# Designing a Minibinder Against an HNH Endonuclease, One Trial at a Time

Our target is an HNH endonuclease from Caloramator, possibly one domain of the full protein.

Target sequence: MFIDPKFKIALKCKECGKFKVFDIDLFKEKLGSFHCDCKNNILNYGIKGANIILEADCVFCNKKHRLKFKVRDIIEKPLKIINCPFTDFEIIFAGKNNSVDDIISKYESDMIELLKLLGFDIQVNLRRF

Starting binder, 63 residues: NQKEKNKLFYEEVRRLLAEAEKAKTREELIALMKDAIQKWIEEGILKYIKGHSIFSKMKKLLN

Predicted complex (target, then binder):
Amino acid sequence: MFIDPKFKIALKCKECGKFKVFDIDLFKEKLGSFHCDCKNNILNYGIKGANIILEADCVFCNKKHRLKFKVRDIIEKPLKIINCPFTDFEIIFAGKNNSVDDIISKYESDMIELLKLLGFDIQVNLRRF
Amino acid sequence: NQKEKNKLFYEEVRRLLAEAEKAKTREELIALMKDAIQKWIEEGILKYIKGHSIFSKMKKLLN
């Protein structure tokens, strides 16, 4: 069985409110820093032994979270959802292939469909949000 | 103040879900959801919660 060390990770920038999606390859880089287009540092990661340490700006509690997971739990699952430890809101999505893109699209589509059903005037084009 | 707004949002979501379980009609459920969403729009937090799973959960409750 081959281990694929590549995955995507997504979280929201607290400045613009949009999801930013980053590609990570643990065989290529064991450390990384990711910035929004506004140059805010929103995610850092590092490998220590069998663990990955994520340091993420949280859009909900406005703190940096230092979160530790087994590397296996990230790279061997199609999707992992990580919650803010204080608010329990989902803040980080990590996954293989298009799983992260797909869950973001599904949640955004469900939001738009719900808003329309309830009579709110929301553009289907997500550039407004 | 964004931390305070986000804390209030979490409390409102928990309250909304509790009230939704008590709703006896689809019309009551719709009214609860409209009130919550209108409040989030007025508080200026809608963009920070875009793509939150709460909207999928609310849609599921209506179906």
């Amino acid at each position: 069985m081959f281990i694929d060390p590549k995955f995507k990770i997504a979280l929201k920038c607290k400045e613009c409110g949009k999801f930013k999606v980053f590609d990570i390859d643990l065989f290529k880089e064991k450390l990384g820093s990711f910035h929004c287009d506004c140059k805010n540092n929103i995610l850092n990661y590092g490998i220590k032994g069998a663990n990955i340490i994520l340091e993420a700006d949280c859009v909900f509690c406005n703190k940096k979270h230092r979160l530790k997971f087994k590397v296996r739990d990230i790279i061997e699952k199609p999707l992992k959802i990580i919650n803010c430890p204080f608010t329990d809101f989902e803040i980080i999505f990590a996954g293989k292939n298009n799983s992260v893109d797909d869950i973001i699209s599904k949640y955004e589509s469900d939001m738009i469909e719900l808003l329309k059903l309830l009579g709110f005037d929301i553009q289907v084009n997500l550039r407004r949000f | 103040n964004q931390k305070e707004k986000n804390k209030l949002f979490y409390e409102e979501v928990r309250r909304l879900l509790a009230e939704a379980e008590k709703a006896k009609t689809r019309e009551e459920l719709i009214a609860l959801m409209k009130d919550a969403i209108q409040k989030w729009i007025e508080e200026g937090i809608l963009k920070y919660i875009k793509g939150h799973s709460i909207f999928s959960k609310m849609k599921k409750l209506l179906n």

Everything I say about structures and binding comes from computed models, and none of it has been tested at the bench.

## Trial 1: F9L/Y10S/F55Y

When F9L/Y10S/F55Y is modeled, the complex with the target is predicted to be strongly destabilized, so the starting design remains the best design so far. In that design, F9 and Y10 sit on helix 1. F9 rests on the target's F89, and Y10 covers T87, D88 and F89. F55, on helix 4, sits against the target's M111 and L114. The variant has no placement we can trust, so we can't read its new contacts. One likely factor is the loss of aromatic surface on helix 1, but three mutations change together and we can't divide the blame.

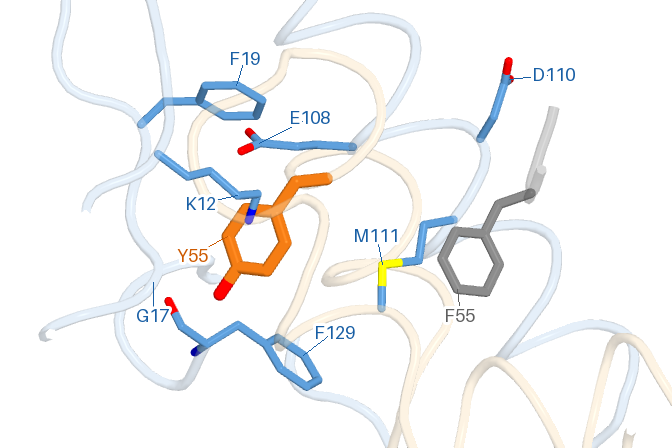
Close-up of F55Y laid onto the earlier design's pose, with the old side chain gray, the new one orange and target residues, including F19, M111 and F129, blue. These views use one predicted model apiece and draw its polar contacts as dashes; the discussion ignores those that don't recur across predictions.

## Trial 2: G51K/S53L/F55Y

G51K/S53L/F55Y vs. the best design so far: predicted to be far weaker, and nothing is carried forward. G51 is in the loop before helix 4, only brushing the target's Y107, E108 and M111. S53, at the start of helix 4, hydrogen-bonds to the target's E90 and touches Y107. F55 is the same helix 4 residue we just met, against M111 and L114. Again the model settles on no reliable pose. Leucine's side chain can't hydrogen-bond, so the link from S53 to E90 has no replacement there, which may be part of the story.

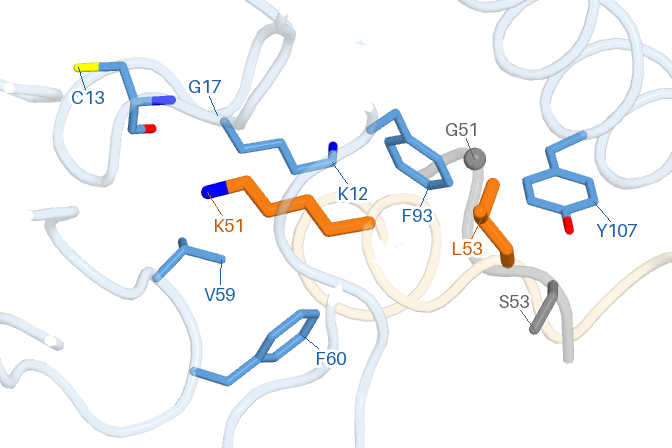
Close-up of S53L and G51K laid onto the earlier design's pose, with the target's K12, V59, F60, F93 and Y107 among the residues drawn.

## Trial 3: Y10R/H52Q

The Y10R/H52Q variant shows improved predicted binding to the target, and both mutations are carried forward. On helix 1, R10 still lies against the target's T87 and D88 but gives up Y10's contact with F89. In the loop before helix 4, H52 touches F60 and F89. Q52 keeps both, adds E90, and its side chain hydrogen-bonds to E90's backbone. S53 also gains a backbone hydrogen bond to E90, while K50 loses its contacts with L126 and F129. The new polar links at E90 probably help, though the two mutations aren't separated.

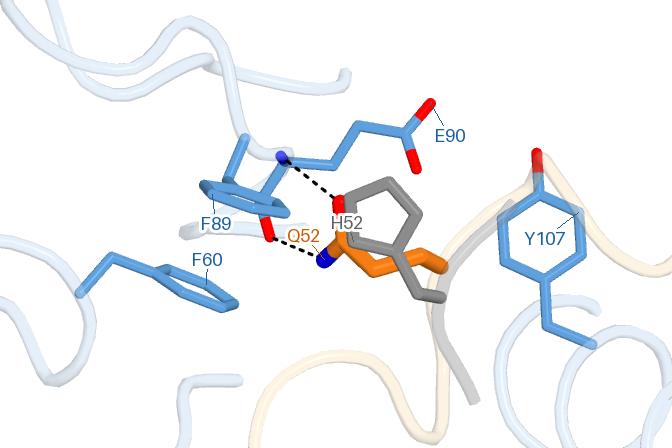
Close-up of H52Q, with the target's F60, F89, E90 and Y107 drawn.

## Trial 4: I45R

In this model, I45R appears to leave the binder better at binding the target, and it joins the best design so far. Position 45 is on helix 3, and neither the old isoleucine nor the new arginine makes steady contact with the target. The changes we see are elsewhere, on helix 1: K3 now touches the target's C61, and R10 forms a salt bridge with D88 and a hydrogen bond to D88's backbone. How a mutation at 45 would bring that about, the contacts don't tell us.

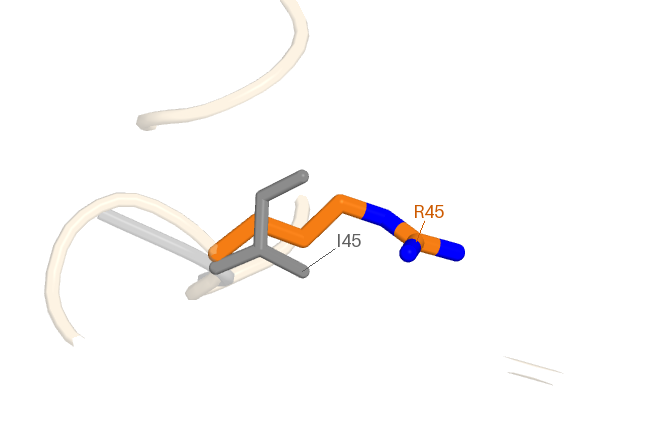
Close-up of I45R, where no target residue is close enough to be drawn.

## Trial 5: R10Y/I37K

R10Y/I37K vs. the best design so far, on binding: a large predicted advantage to the best design so far, which stays unchanged. R10Y puts the original tyrosine back on helix 1, removing the arginine that pairs with the target's D88. I37, on helix 2, packs against the target's L115 and F120. No dependable pose comes out, so the new contacts are unknown. A plausible reason is that a charged lysine is poorly suited to the greasy surface of L115 and F120, but R10Y changes at the same time.

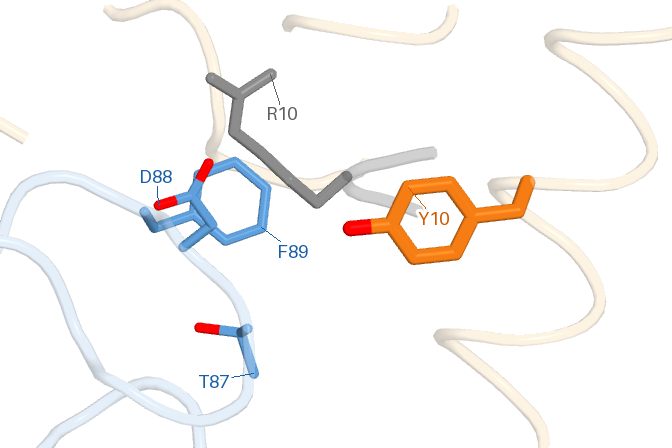
Close-up of R10Y laid onto the earlier design's pose, with the target's T87, D88 and F89 drawn.

## Trial 6: S53V

The S53V variant's affinity probably sinks below that of the best design so far, so S53 stays. This mutation is on its own, which makes it easier to read. At the start of helix 4, S53 hydrogen-bonds to the target's E90 through both its side chain and its backbone, and it touches Y107. V53 still lies against E90 and Y107, but both hydrogen bonds are gone. New contacts elsewhere, such as V13 on F89 and M33 on L118, don't make up for it. The likely reason is that valine has no polar group to offer E90.

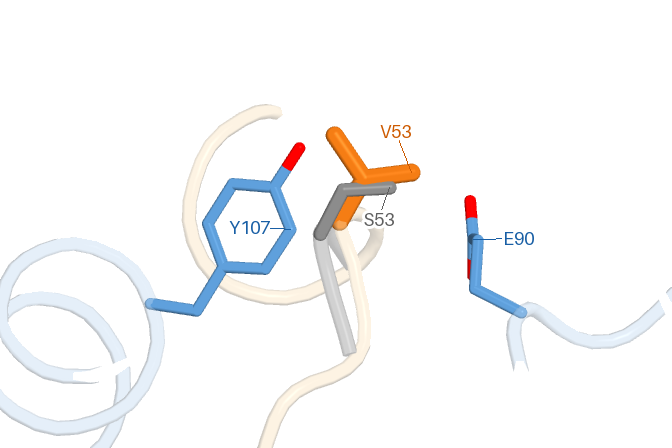
Close-up of S53V, with the target's E90 and Y107 drawn.

## Trial 7: Q52I/F55I

When Q52I/F55I is modeled, the complex is predicted to be strongly destabilized, and neither mutation is kept. Q52, in the loop, touches the target's F89 and E90 and hydrogen-bonds to E90's backbone. F55, on helix 4, fills the space beside M111 and L114. The model can't place this variant with confidence. Isoleucine can't supply the hydrogen bond that Q52 makes, which may matter, but the change at 55 could matter as much or more.

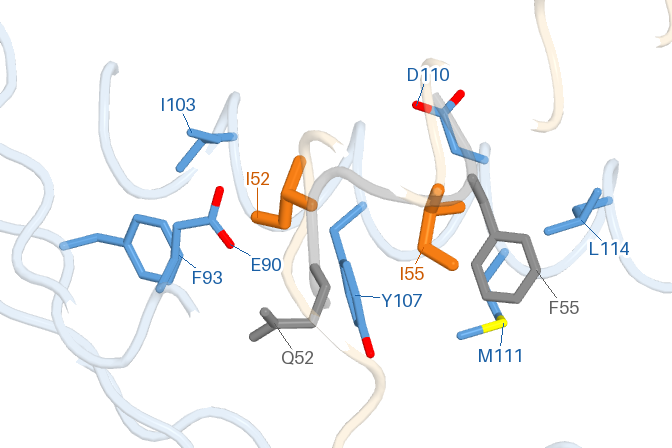
Close-up of Q52I and F55I, with the target's E90, F93, Y107, M111 and L114 among the residues drawn.

## Trial 8: K47I/G51L/Q52N

K47I/G51L/Q52N vs. the best design so far: predicted to be far weaker, so all three are dropped. This time there are contacts to read. On helix 3, I47 keeps K47's backbone hydrogen bond to the target's K12 and its contact with F129, and adds G17. In the loop, L51 gains real contact with F19 and E108. N52, however, only grazes F89, E90 and Y107, and the hydrogen bond to E90's backbone is lost. Asparagine is shorter than glutamine, so it may simply not reach. That is the clearest loss here, though not a proven cause.

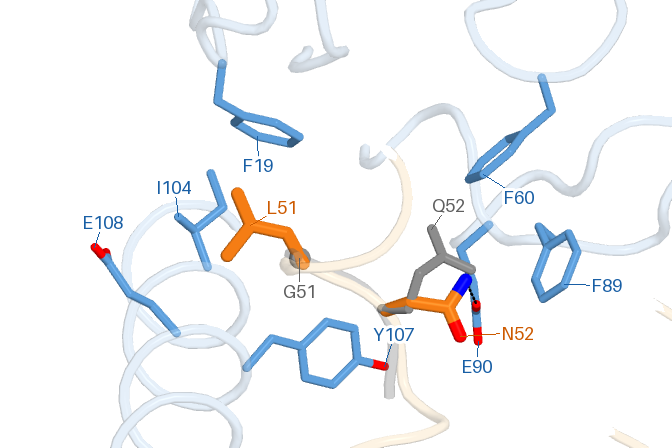
Close-up of Q52N and G51L, with the target's F19, F89, E90, Y107 and E108 among the residues drawn.

## Trial 9: K47S

The K47S variant shows greatly reduced predicted binding to the target, and K47 stays. It is a single mutation, so the effect belongs to position 47. On helix 3, K47 hydrogen-bonds through its backbone to the target's K12 and lies against F129. With serine there, the model finds no pose worth trusting. Serine's short side chain offers much less to cover F129, which may contribute. Still, the size of the drop is more than these two contacts readily explain.

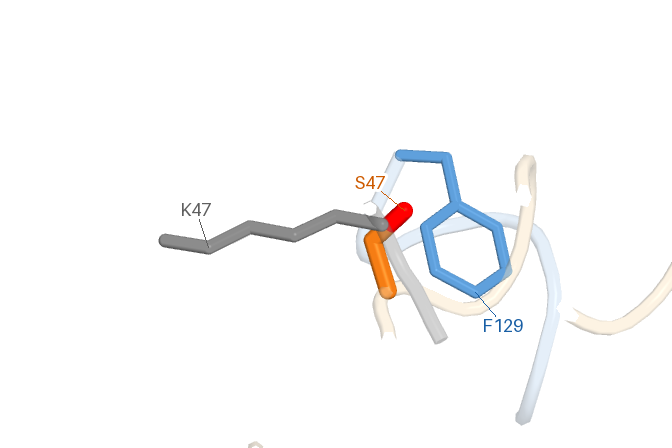
Close-up of K47S laid onto the earlier design's pose, with the target's F129 drawn.

## Trial 10: K7R

In this model, K7R appears to leave the binder about as good at binding the target as before, and the best design so far keeps its lysine. K7 sits on helix 1, passing near the target's F86 and T87 without settling on either, and R7 does the same. Both side chains are long and positively charged, so a near tie is no surprise. Elsewhere M33 picks up L118, and R14 loses its packing against D88.

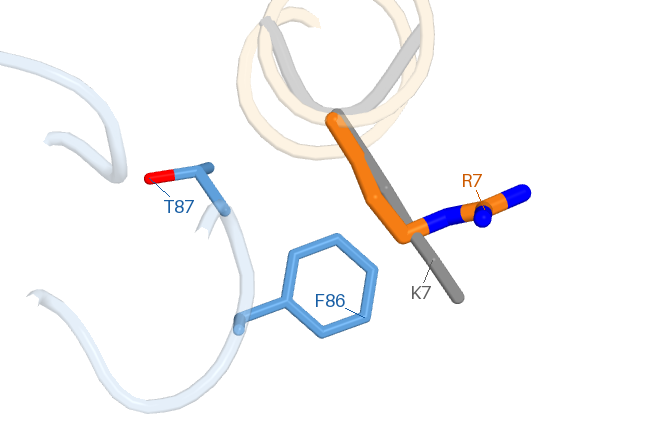
Close-up of K7R, with the target's F86 and T87 drawn.

## Trial 11: N6L/R26A/K59H

N6L/R26A/K59H vs. the best design so far, on binding: a large predicted advantage to the best design so far, which is unchanged. On helix 1, N6 hydrogen-bonds to the backbone of the target's F60 and touches F60 and T87. R26, on helix 2, merely skims L117. K59, on helix 4, lies along D110 and E113, with a salt bridge to D110. The variant yields no trustworthy pose. Leucine can't replace N6's hydrogen bond, and that may count, but the K59 change is just as open to suspicion.

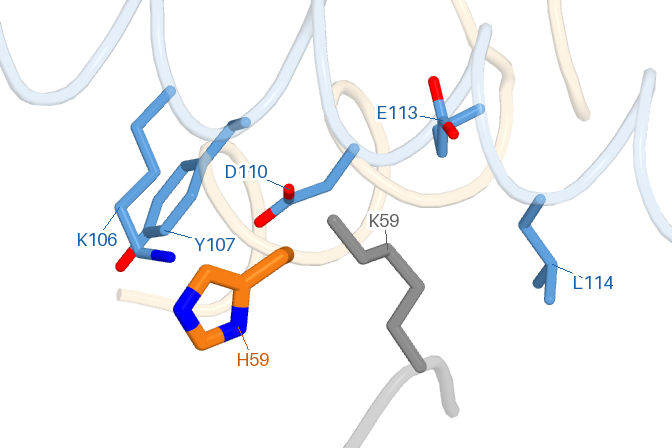
Close-up of K59H laid onto the earlier design's pose, with the target's K106, Y107, D110, E113 and L114 drawn.

## Trial 12: K3F/N6V/F9M

The K3F/N6V/F9M variant's affinity probably sinks far below that of the best design so far, and none of the three is adopted. All sit on helix 1. K3 touches the target's C61 and F86, N6 bonds to F60's backbone, and F9 rests on F89. The model gives no firm placement for the variant. Every replacement is hydrophobic, and valine, like leucine before it, can't make N6's hydrogen bond. That is a reasonable suspect, no more, with three changes at once.

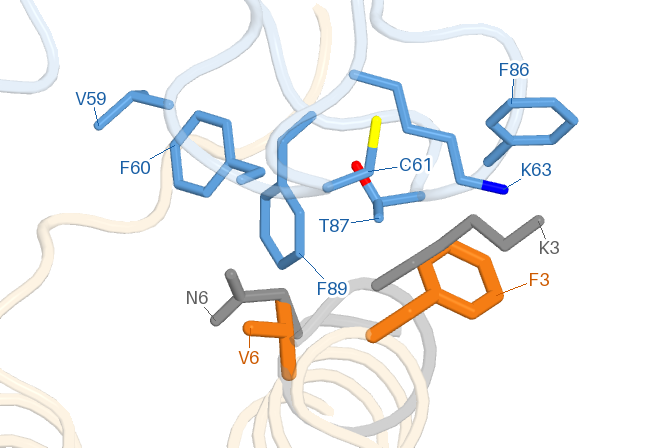
Close-up of K3F and N6V, with the target's F60, C61, K63, F86 and T87 among the residues drawn.

## Trial 13: F9K/Q52Y

When F9K/Q52Y is modeled, the complex is predicted to be destabilized, and the best design so far stands. On helix 1, K9 only grazes the target's F89, where F9 packed firmly. In the loop, Y52 spreads over K12, F19, F60, E90 and F93, more residues than Q52 touched, but it loses the hydrogen bond to E90's backbone. N6 also loses its bond to F60, and K3 its contacts with C61 and F86. A charged lysine is probably a poor partner for a phenylalanine, and the tyrosine's wider contact doesn't rescue the pair.

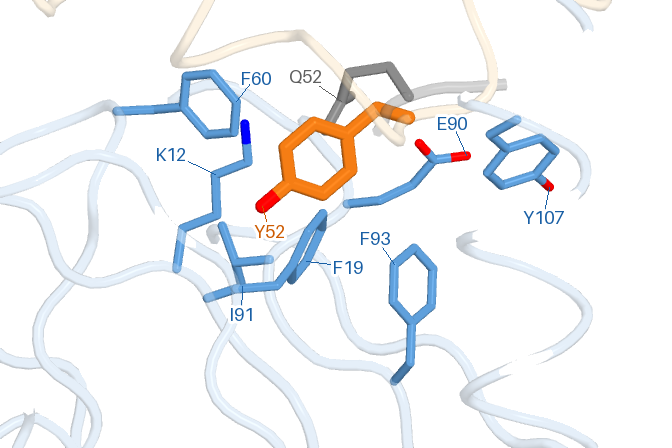
Close-up of Q52Y, with the target's K12, F19, F60, E90 and F93 among the residues drawn.

## Trial 14: K3D/K7E

K3D/K7E vs. the best design so far: predicted to be weaker, so both lysines remain. On helix 1, D3 gives up C61 and F86 and forms a salt bridge with the target's K63. E7 merely skirts F86. On paper, D3 looks like good charge matching. But R10 loses its hydrogen bond to D88's backbone, R14 its packing on D88, and N6 its contact with T87. Perhaps these losses outweigh the new salt bridge; we can't say which mutation is responsible.

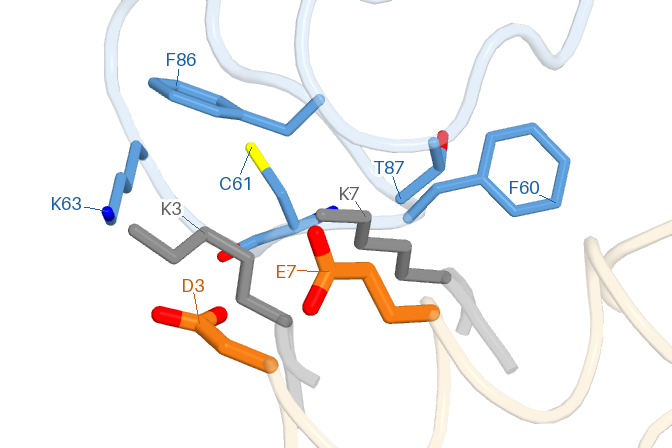
Close-up of K3D and K7E, with the target's F60, C61, K63, F86 and T87 drawn.

## Trial 15: R14Q/K47E/G51H

The R14Q/K47E/G51H variant shows roughly unchanged predicted binding to the target, and the best design so far is kept. On helix 1, Q14 loses R14's salt bridge with the target's D88. On helix 3, E47 still lies on F129 but drops the backbone hydrogen bond to K12. In the loop, H51 gains hydrogen bonds to K12 and E108. Gains and losses may roughly cancel. Notice that position 47 accepts glutamate in this company, though serine alone fares very badly.

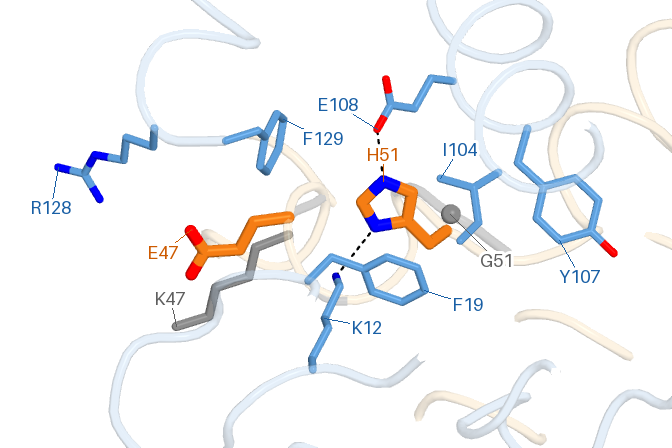
Close-up of G51H and K47E, with the target's K12, F19, E108, R128 and F129 among the residues drawn.

## Trial 16: K3Q/E19K/I49L

In this model, K3Q/E19K/I49L appears to leave the binder better at binding the target, and all three mutations are carried forward. On helix 1, Q3 keeps K3's contacts with the target's C61 and F86, while E19K changes a residue that doesn't touch the target. On helix 3, L49 packs on F89 just as I49 did. Nearby, M33 gains L114 and L46 gains L115, while K47 loses its backbone bond to K12. Q3 also removes a positive charge near the target's K63, which may help, but the trial doesn't isolate it.

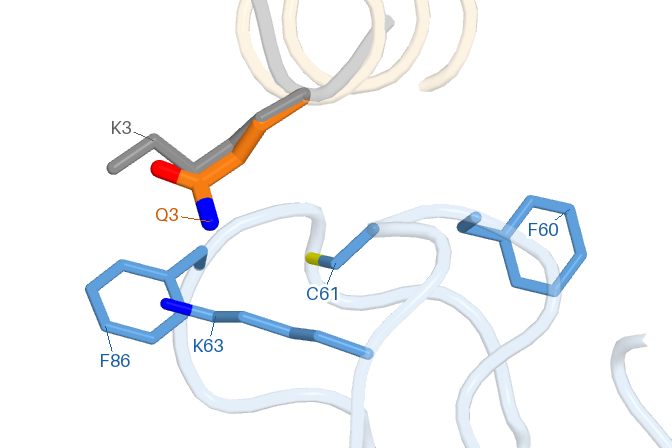
Close-up of K3Q, with the target's F60, C61, K63 and F86 drawn.

## Trial 17: F55L

F55L vs. the best design so far, on binding: a large predicted advantage to the best design so far, so F55 stays. Here position 55 is finally tested alone. On helix 4, L55 keeps the target's M111, loses L114, and touches Y107 and D110 instead. Far away on helix 1, R10 loses T87 and its hydrogen bond to D88's backbone, and R14 loses its salt bridge with D88. Leucine is greasy but lacks phenylalanine's ring, so hydrophobicity alone probably isn't enough at this spot.

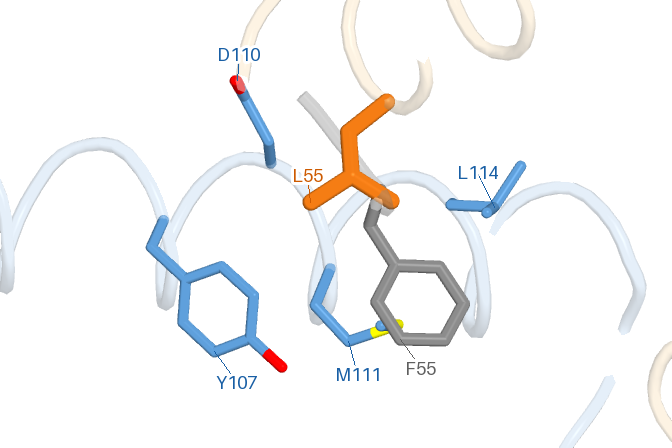
Close-up of F55L, with the target's Y107, D110, M111 and L114 drawn.

## Trial 18: K50Q

The K50Q variant's affinity probably stays about level with that of the best design so far, and the lysine is kept. K50, in the loop after helix 3, hydrogen-bonds through its backbone to the target's K12 and packs on M111 and F129. Q50 keeps the backbone bond and M111, swaps F129 for L126, and adds a hydrogen bond to E108. Because the backbone bond doesn't depend on the side chain, it is reasonable that it survives.

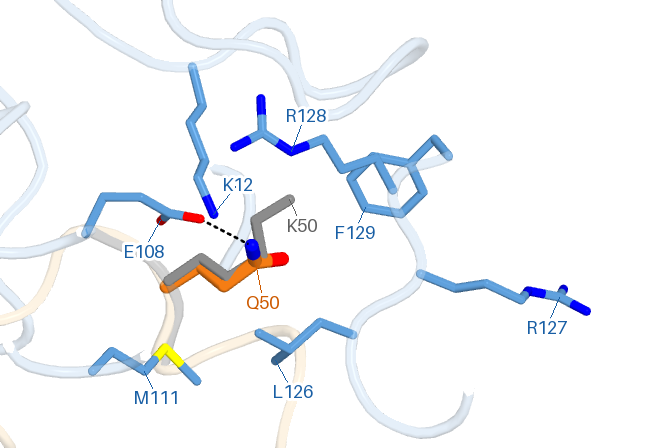
Close-up of K50Q, with the target's K12, E108, M111, L126 and F129 among the residues drawn.

## The overall best

The best design overall is the one from trial 16, carrying K3Q, Y10R, E19K, I45R, I49L and H52Q. It is predicted to bind far more strongly than the starting design.

Final binder sequence: NQQEKNKLFREEVRRLLAKAEKAKTREELIALMKDAIQKWIEEGRLKYLKGQSIFSKMKKLLN

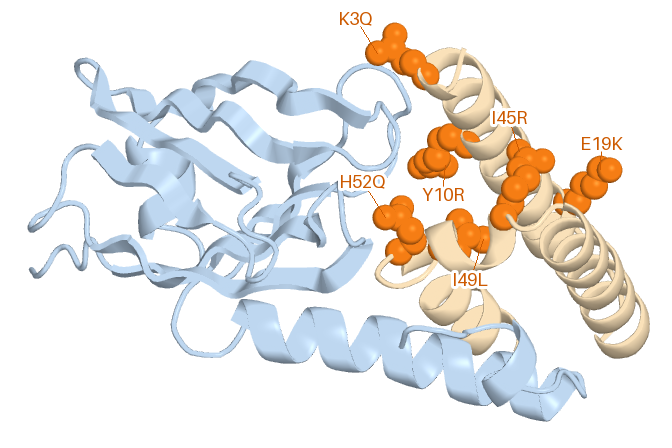
The whole final complex, with the target pale blue, the binder pale orange and the side chains that differ from the start shown as orange spheres.

## What this target wants from a binder

On helix 1, the predictions favor N6 for its hydrogen bond to F60's backbone, an aromatic F9 on F89, and a positive R10 beside D88. Replacements at 6 and 9 all lose, but always in company. R14 also pairs with D88, yet it looks more replaceable. At position 3, a neutral glutamine sits well near K63.

Helix 2 should present hydrophobic side chains, such as I30, M33 and I37, to L114, L115, L118 and F120. A charge at 37 is best avoided, though that was tested only alongside another change.

Around E90, the predictions favor Q52 and S53, both able to hydrogen-bond. S53V alone costs binding. On helix 4, F55 is the firmest lesson: leucine alone is far worse, and tyrosine and isoleucine also fail in combinations. S56 and K59 suit the acidic D110, and K59 also pairs with E113.

Positions 7 and 50 tolerate similar polar side chains. Position 47 should not be serine, for reasons only partly clear. And I45R reminds us that a residue with no target contact can still shift the prediction.